Reshaping a minibinder against a mycobacterial mannose-binding lectin

The surface this binder covers is a patch of strands and connecting loops on a mannose-binding lectin from Mycobacteriales, where nonpolar side chains lie among exposed backbone groups and charged residues. The binder, 65 residues long, meets it with its second and third helices. Every structure here is computed, and every verdict on binding comes from a prediction, not a measurement.

Target sequence, possibly one domain of the protein: MGDTLTEGQKLEKGGSLTSNNGAYTLTLQDDGNLVLEARGQAVWSTSTNGQDVVRAEVQTDGNFVLYTSEKPVWHTDTKGKKDVKLVLQDDRNLVLYAADGPAWSSKTETSEPPPPAPEAAAPEPEVAPAAVEEPAPPAGT

Starting binder: DEEEEELERKFAEFRKYLRLFKEGKNVTKEDVMRKAVRVYNYGYDKMSKEQKKEFKELWKELMSQ

This is the structural model for those sequences.
């Protein structure tokens, strides 16, 4: 149960990352979608459902790529970056960091506290909402 | 213009958080990294060559801590 993929590591079907605070997961679902969830509610995905994605890999060439058995179908377009790692953060953001700084982000950060664990779901007063972000389409570049 | 002013505000915040972290204030390395990501997301592709150079230098300084 880790929050990070480094070069050469991958998620296979059903594999996931979990943020350190436990509130956020990134799962390669059996339907081929890679989905970021906040306590089970989807907040971002690659929209690759319906494709036979078998792995999501942080490559040693600096790219993060989703593959079917035959071809790539989604990527961060970060080939050439050095020492990359993909981090699912406690602020709900998914960030690919390189040696020279951030290289890609899902742009899903939030200033709101993480959703409570199911046992502690008490009603709370509304704070000013953070800007609601639509699930980002896959970066195609 | 408003876009350049906002980019500079985010840069200033990144610099400030890096300084506070180095001074041992109640700022974590992850806090500073998050400020860096906000600068990056706002306009990295639109930064001047000088701005990109500064951004990378600040990042290198952060990582050397």
């Amino acid at each position: 149960m880790g929050d990070t993929l480094t070069e050469g590591q991958k998620l296979e079907k059903g594999g996931s990352l979990t943020s350190n605070n436990g509130a956020y997961t990134l799962t390669l679902q059996d339907d081929g979608n890679l989905v970021l969830e906040a306590r089970g509610q989807a907040v971002w995905s690659t929209s690759t459902n319906g494709q036979d994605v078998v792995r999501a890999e942080v490559q040693t060439d600096g790219n993060f790529v989703l593959y079917t058995s035959e071809k790539p179908v989604w990527h961060t377009d970060t080939k050439g970056k050095k020492d990359v790692k993909l981090v699912l953060q406690d602020d709900r953001n998914l960030v690919l960091y390189a040696a020279d700084g951030p290289a890609w982000s899902s742009k899903t950060e939030t200033s709101e506290p993480p959703p409570p664990a199911p046992e502690a779901a008490a009603p709370e007063p509304e704070v000013a909402p953070a800007a609601v972000e639509e699930p980002a389409p896959p970066a195609g570049t | 213009d408003e876009e350049e002013e906002e980019l500079e505000r985010k840069f200033a915040e990144f610099r400030k958080y890096l300084r506070l972290f180095k001074e041992g204030k109640n700022v974590t390395k992850e806090d500073v990294m998050r400020k860096a990501v906000r600068v990056y997301n706002y306009g990295y592709d639109k930064m001047s060559k000088e701005q990109k150079k500064e951004f990378k230098e600040l990042w290198k300084e952060l990582m050397s801590q």

At the outset, the binder's Met33, Val37 and Trp59 gather around the target's Tyr97, while its Val37, Tyr40, Phe55 and Trp59 surround the target's Pro102. All mutations are in the binder. Each mutant is built on, and compared with, the baseline, meaning the best design so far.

1. The predicted affinity conferred by V37L trails that of the baseline by a wide margin. Val37, on helix 2, nestles against the target's Val95, Tyr97 and Pro102, whereas the leucine mutant cannot be placed reliably on the target. Leucine is just as hydrophobic but reaches farther, so it probably overfills a snug site. Valine stays.

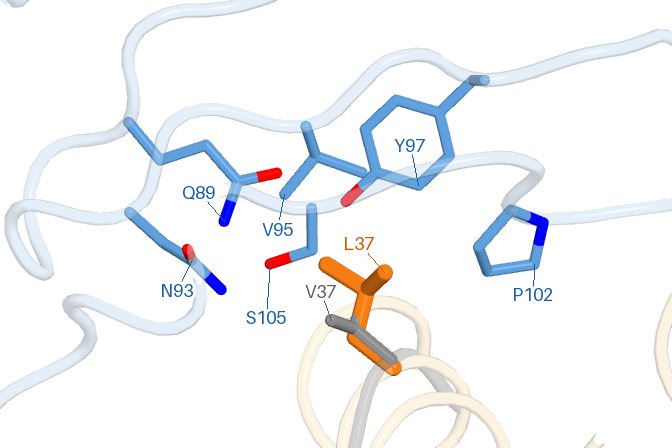
V37L, with the mutant laid onto the earlier design's pose, shows the old side chain in gray, the new one in orange and target residues including Val95, Tyr97 and Pro102 in blue. Dashes in these pictures mark polar contacts in a single prediction; the text follows the consensus of the predictions, so the two can differ.

2. What Y40K and N41F produce together is tighter predicted binding. On helix 2, Tyr40 lies against the target's Pro102 and Ala103 and hydrogen-bonds to the Ala103 backbone; lysine bonds to the Pro102 backbone instead. Asn41 hydrogen-bonds to the target's Ser105 and touches Lys107, while phenylalanine spreads along the strand from Pro102 through Ala103 and Trp104 to Ser105. A broad ring covering that strand plausibly helps, though this mutant cannot divide the credit. Both mutations enter the baseline.

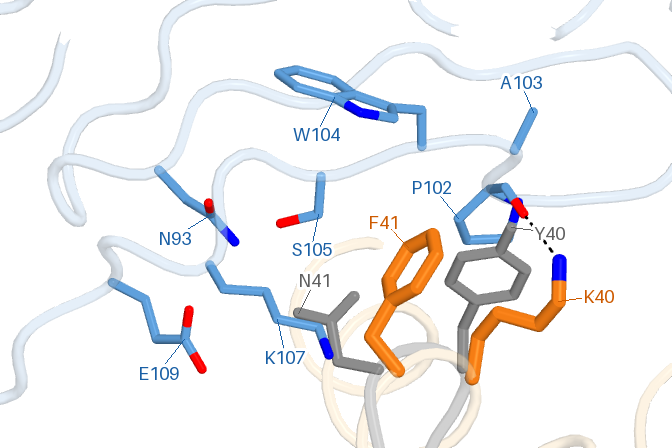
Y40K and N41F are shown with the target's Pro102, Ala103, Trp104, Ser105 and Lys107.

3. If M33N and R34E are introduced, the predicted verdict is severe impairment. Asparagine keeps Met33's contact with the target's Tyr97 but offers the ring a shorter, more polar partner. Next along helix 2, Arg34 rests against the target's Asp91, and glutamate puts a negative charge beside that acid. Repulsion and poorer nonpolar packing may both contribute, and neither mutation is kept.

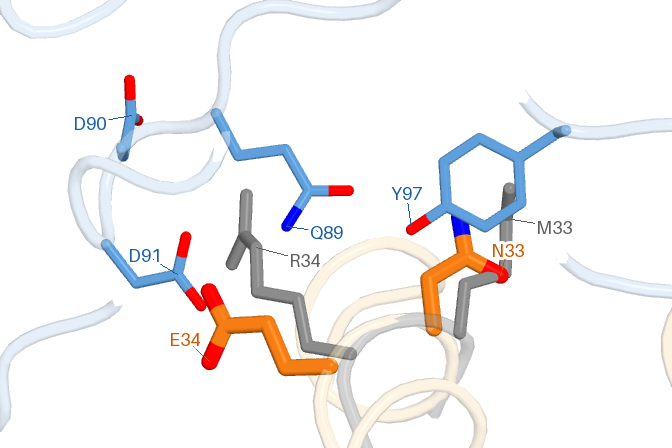
M33N and R34E are shown with the target's Gln89, Asp91 and Tyr97.

4. With A36G and K40L introduced, the modelled affinity falls steeply. In the baseline, Ala36 only grazes the target's Pro102 and Lys40 hydrogen-bonds to its backbone; the mutant yields no trustworthy arrangement of the complex. Leucine cannot make that side-chain bond, and glycine tends to loosen a helix, so either could be responsible. The baseline stands.

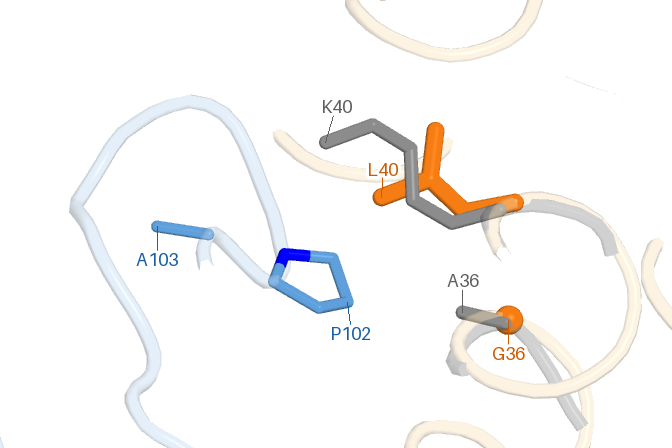
A36G and K40L are shown beside the target's Pro102 and Ala103.

5. If we introduce F55W and W59N, we see much looser predicted binding. On helix 3, Phe55 touches the target's Pro102, and Trp59 covers Tyr97, Asp100, Gly101 and Pro102 while hydrogen-bonding to the Ala99 backbone. The mutant's position on the target is uncertain. Asparagine gives up a large aromatic surface, and a bulkier ring at 55 may crowd the proline. Both are discarded.

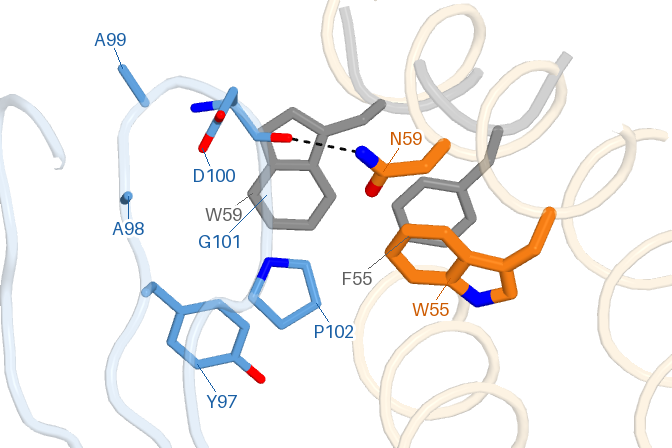
F55W and W59N are shown with the target's stretch from Tyr97 to Pro102.

6. K10R on the binder moves predicted binding up from the baseline. This position lies on helix 1, and neither lysine nor arginine there makes lasting contact with the target, so the contacts do not explain the gain. Arg10 is carried forward.

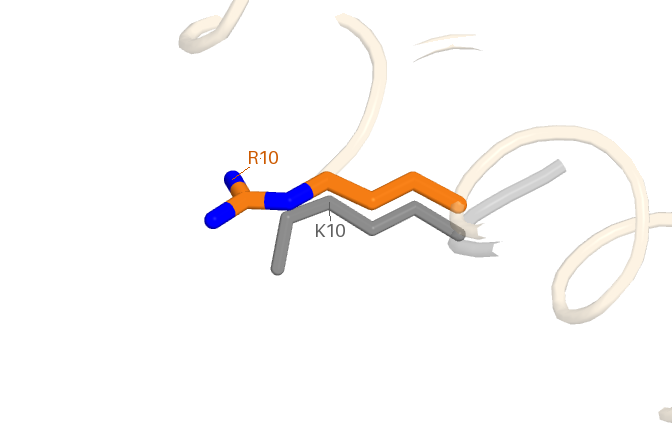
K10R is shown with no target residue close enough to be drawn.

7. The computed affinity conferred by A36F and K40N falls far short of the baseline's. Phenylalanine presses on the target's Pro102, which Ala36 only brushes, and Asn40 still touches the proline but lacks lysine's backbone hydrogen bond. Elsewhere, the binder's Phe55 loses Pro102, while its Arg38 picks up the target's Glu109. The new ring may displace Phe55, and asparagine may be too short to replace lysine. Neither is retained.

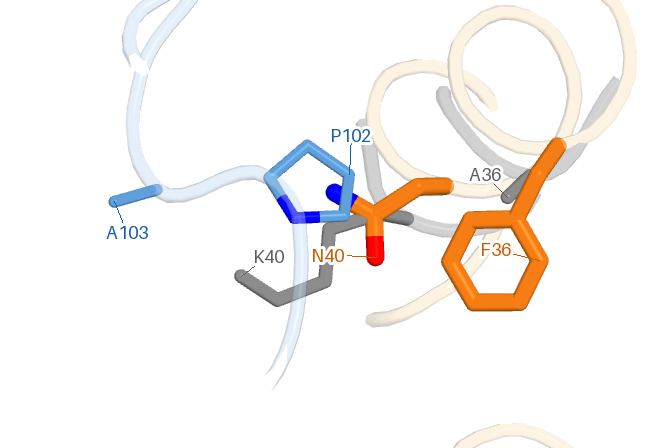
A36F and K40N are shown beside the target's Pro102 and Ala103.

8. What M33D and R34W produce is far weaker predicted binding. The baseline sets Met33 against the target's Tyr97 and Arg34 against its Asp91, but the mutant has no dependable docked position. Aspartate is a poor substitute for a nonpolar chain against an aromatic ring, and tryptophan replaces a flexible positive side chain with rigid bulk. Either may do the damage, and both are dropped.

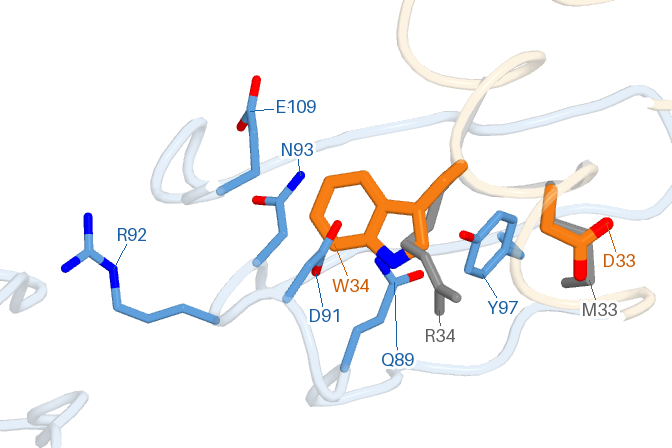
M33D and R34W, with the mutant laid onto the earlier design's pose, are shown near the target's Gln89, Asp91 and Tyr97.

9. If M47F is introduced, the predicted verdict is essentially no change. Neither side chain at this loop position engages the target consistently. Salt bridges appear elsewhere, from the binder's Arg34 to the target's Asp91 and from its Arg38 to the target's Glu109, a reminder that extra contacts in a model need not improve the outcome. Met47 remains.

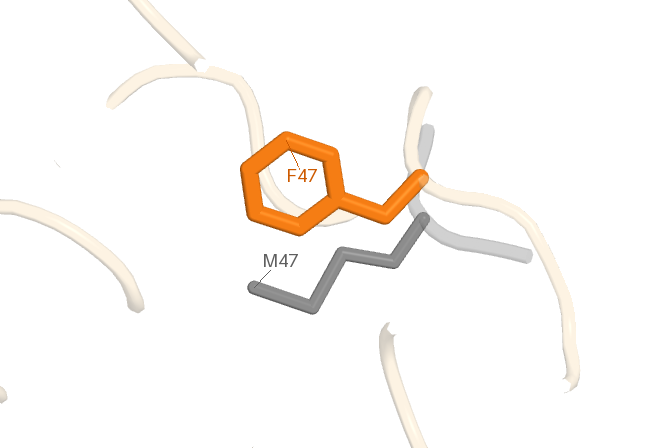
M47F is shown with no target residue within drawing range.

10. With K40R and F41Y introduced, the expected affinity drops sharply, although both mutations look conservative. Arginine keeps contact with the target's Pro102 but loses lysine's hydrogen bond. Tyrosine bonds to the backbone of the target's Ala103 and Trp104, and its packing shifts away from Pro102 and Ala103 toward Lys107. The binder's Arg34 also gains the target's Gln89. The new contacts apparently do not repay what is lost around the proline, so the baseline is unchanged.

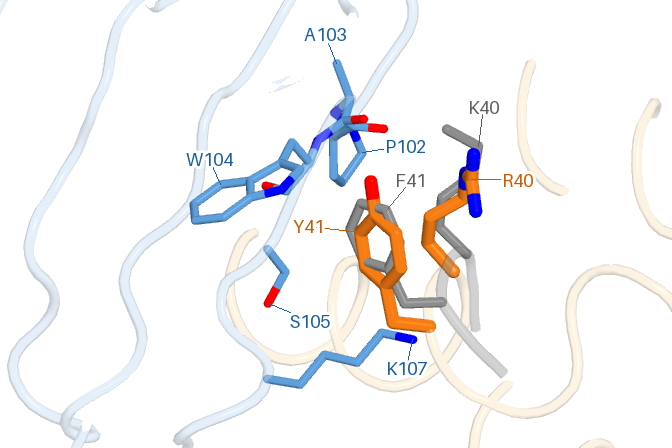
K40R and F41Y are shown with the target's Pro102, Ala103, Trp104, Ser105 and Lys107.

11. If we introduce R34T, we see looser predicted binding. Threonine gives up arginine's contact with the target's Asp91 and hydrogen-bonds to its Gln89 instead. Because this mutation comes alone, it shows that position 34 matters in its own right, probably because a long, positive side chain suits the nearby acid. Arginine stays.

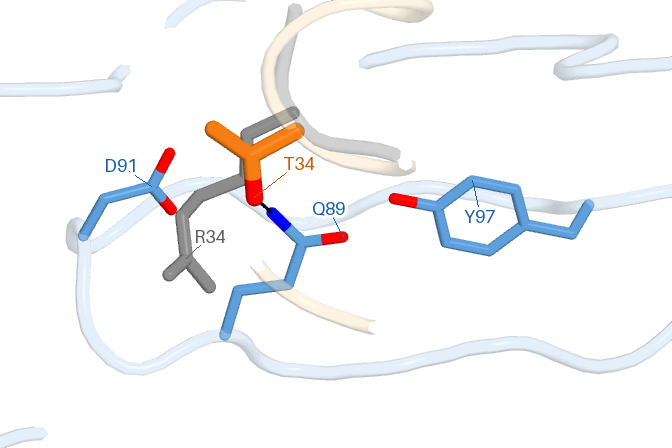
R34T is shown with the target's Gln89, Asp91 and Tyr97.

12. W59F and K60M on the binder together raise predicted binding above the baseline. Phe59 loses tryptophan's hydrogen bond to the target's Ala99 backbone, but it lies against Ala99 and still covers Tyr97, Asp100, Gly101 and Pro102. Its helix 3 neighbor Met60 reaches the target's Asp100, where Lys60 has no persistent partner. Helix 2 and the loop after it also gain: Ala36 settles onto the target's Pro102, the Phe41 backbone bonds to its Lys107, and Tyr42 bonds to its Glu109. The whole binder may be seated more closely, and both mutations join the baseline.

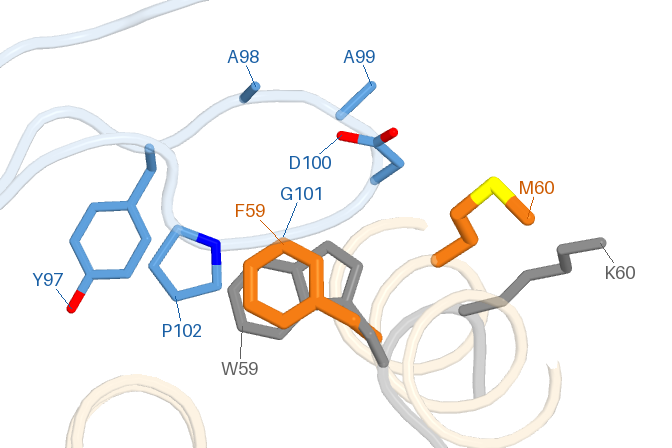
W59F and K60M are shown with the target's Tyr97, Ala99, Asp100, Gly101 and Pro102.

13. The predicted affinity conferred by F41N, which restores the starting residue, lies far below that of the baseline. Phenylalanine covers the target's Pro102 through Ser105 and bonds through its backbone to Lys107; asparagine merely skims Ser105 and Lys107. The binder's Lys40 also stops packing against Pro102, and its Tyr42 loses the bond to the target's Glu109. This lone reversal shows the value of Phe41, whose ring seems to hold its neighbors in place too. It is kept.

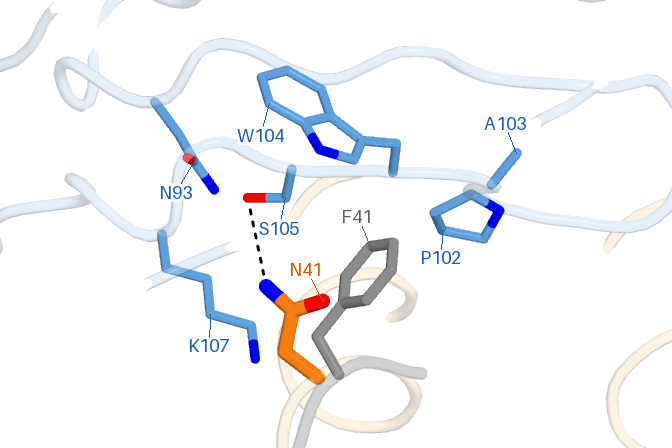
F41N is shown with the target's strand from Pro102 to Ser105 and with Lys107.

14. What E30P and F59W produce is virtually unaltered predicted binding. Position 30, on helix 2, has no regular contact with the target as either residue. Trp59 regains its hydrogen bond to the target's Ala99 backbone, while the binder's Ala36 and Lys40 lose their packing against Pro102 and its Phe41 loses the backbone bond to the target's Lys107. These effects may cancel. Either ring seems workable at 59, which hints, without proof, that Met60 contributes to the gain in mutant 12. Glu30 and Phe59 remain.

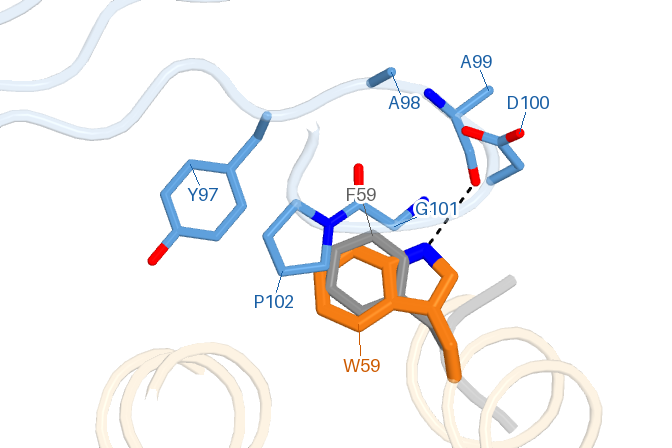
F59W is shown with the target's stretch from Tyr97 to Pro102.

15. If K40Q and D45E are introduced, the computed verdict is heavy impairment. Glutamine touches the target's Pro102 without making lysine's backbone hydrogen bond, and loop position 45 has no settled contact before or after. The binder's Phe41 and Tyr42 lose their bonds to the target's Lys107 and Glu109, though its Arg34 gains a salt bridge to Asp91. Losing lysine is the likelier cause, given its place in the interface. Neither mutation is adopted.

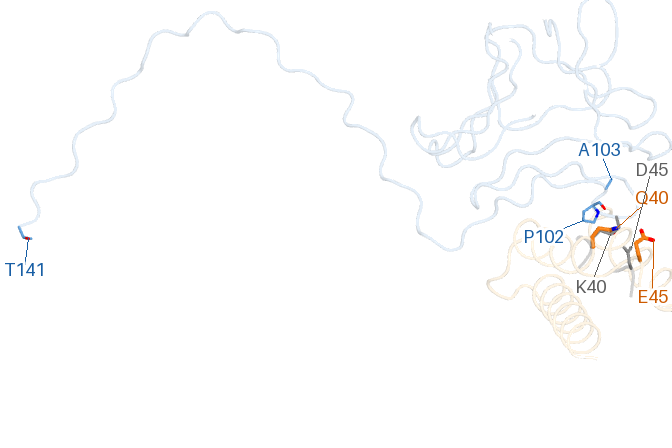
K40Q and D45E are shown with the target's Pro102, Ala103 and Thr141.

16. With R34K and F41V introduced, the predicted affinity falls greatly. The baseline has Arg34 on the target's Asp91 and Phe41 along its strand, whereas the mutant finds no convincing placement. Lysine preserves the positive charge, but valine is probably too small to cover what phenylalanine does, echoing mutant 13. R34K cannot be judged separately, and both are set aside.

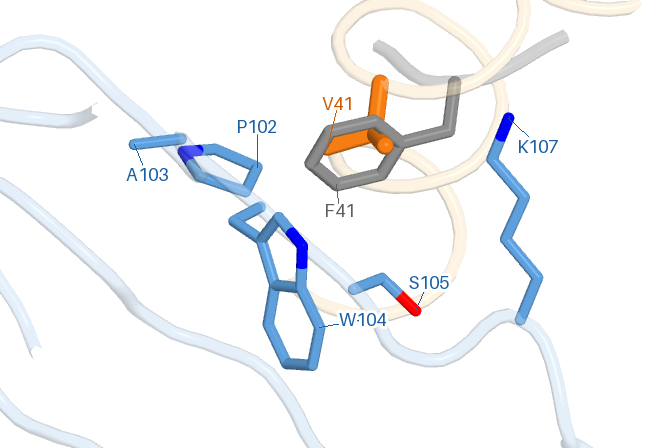
F41V is shown with the target's Pro102, Ala103, Trp104, Ser105 and Lys107.

The best design is mutant 12, which carries K10R, Y40K, N41F, W59F and K60M. Its interface is modelled with confidence, and it is predicted to bind far better than the starting binder.

Final binder: DEEEEELERRFAEFRKYLRLFKEGKNVTKEDVMRKAVRVKFYGYDKMSKEQKKEFKELFMELMSQ

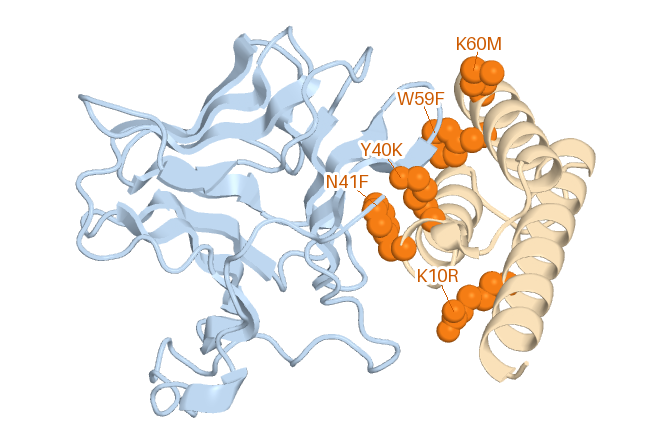
The whole final complex shows the target in pale blue, the binder in pale orange and the side chains that differ from the start as orange spheres.

The predictions favor a binder that closely wraps the target's Tyr97 and Pro102 and covers the strand running on to Ser105. The clearest preferences, each tested alone, are for a compact valine at binder position 37, phenylalanine along the strand at 41, and arginine at 34 beside the target's Asp91. Paired mutations suggest lysine at 40 to reach the Pro102 backbone, since every replacement for it loses, though always alongside another change. They also support Met33 against Tyr97, Ala36 and Phe55 beside Pro102, an aromatic ring at 59 over the Ala99–Asp100 loop, and Met60 against Asp100. At the edge, the binder's Arg38 and Tyr42 offer polar partners to the target's Glu109, and Arg10 is favored for reasons the contacts do not reveal.

The predictions argue against extra bulk around the target's Pro102, small side chains at binder position 41, short polar residues at 33 or 59, and negative charge beside the target's Asp91. An added hydrogen bond or salt bridge is not, by itself, a sign of better predicted binding.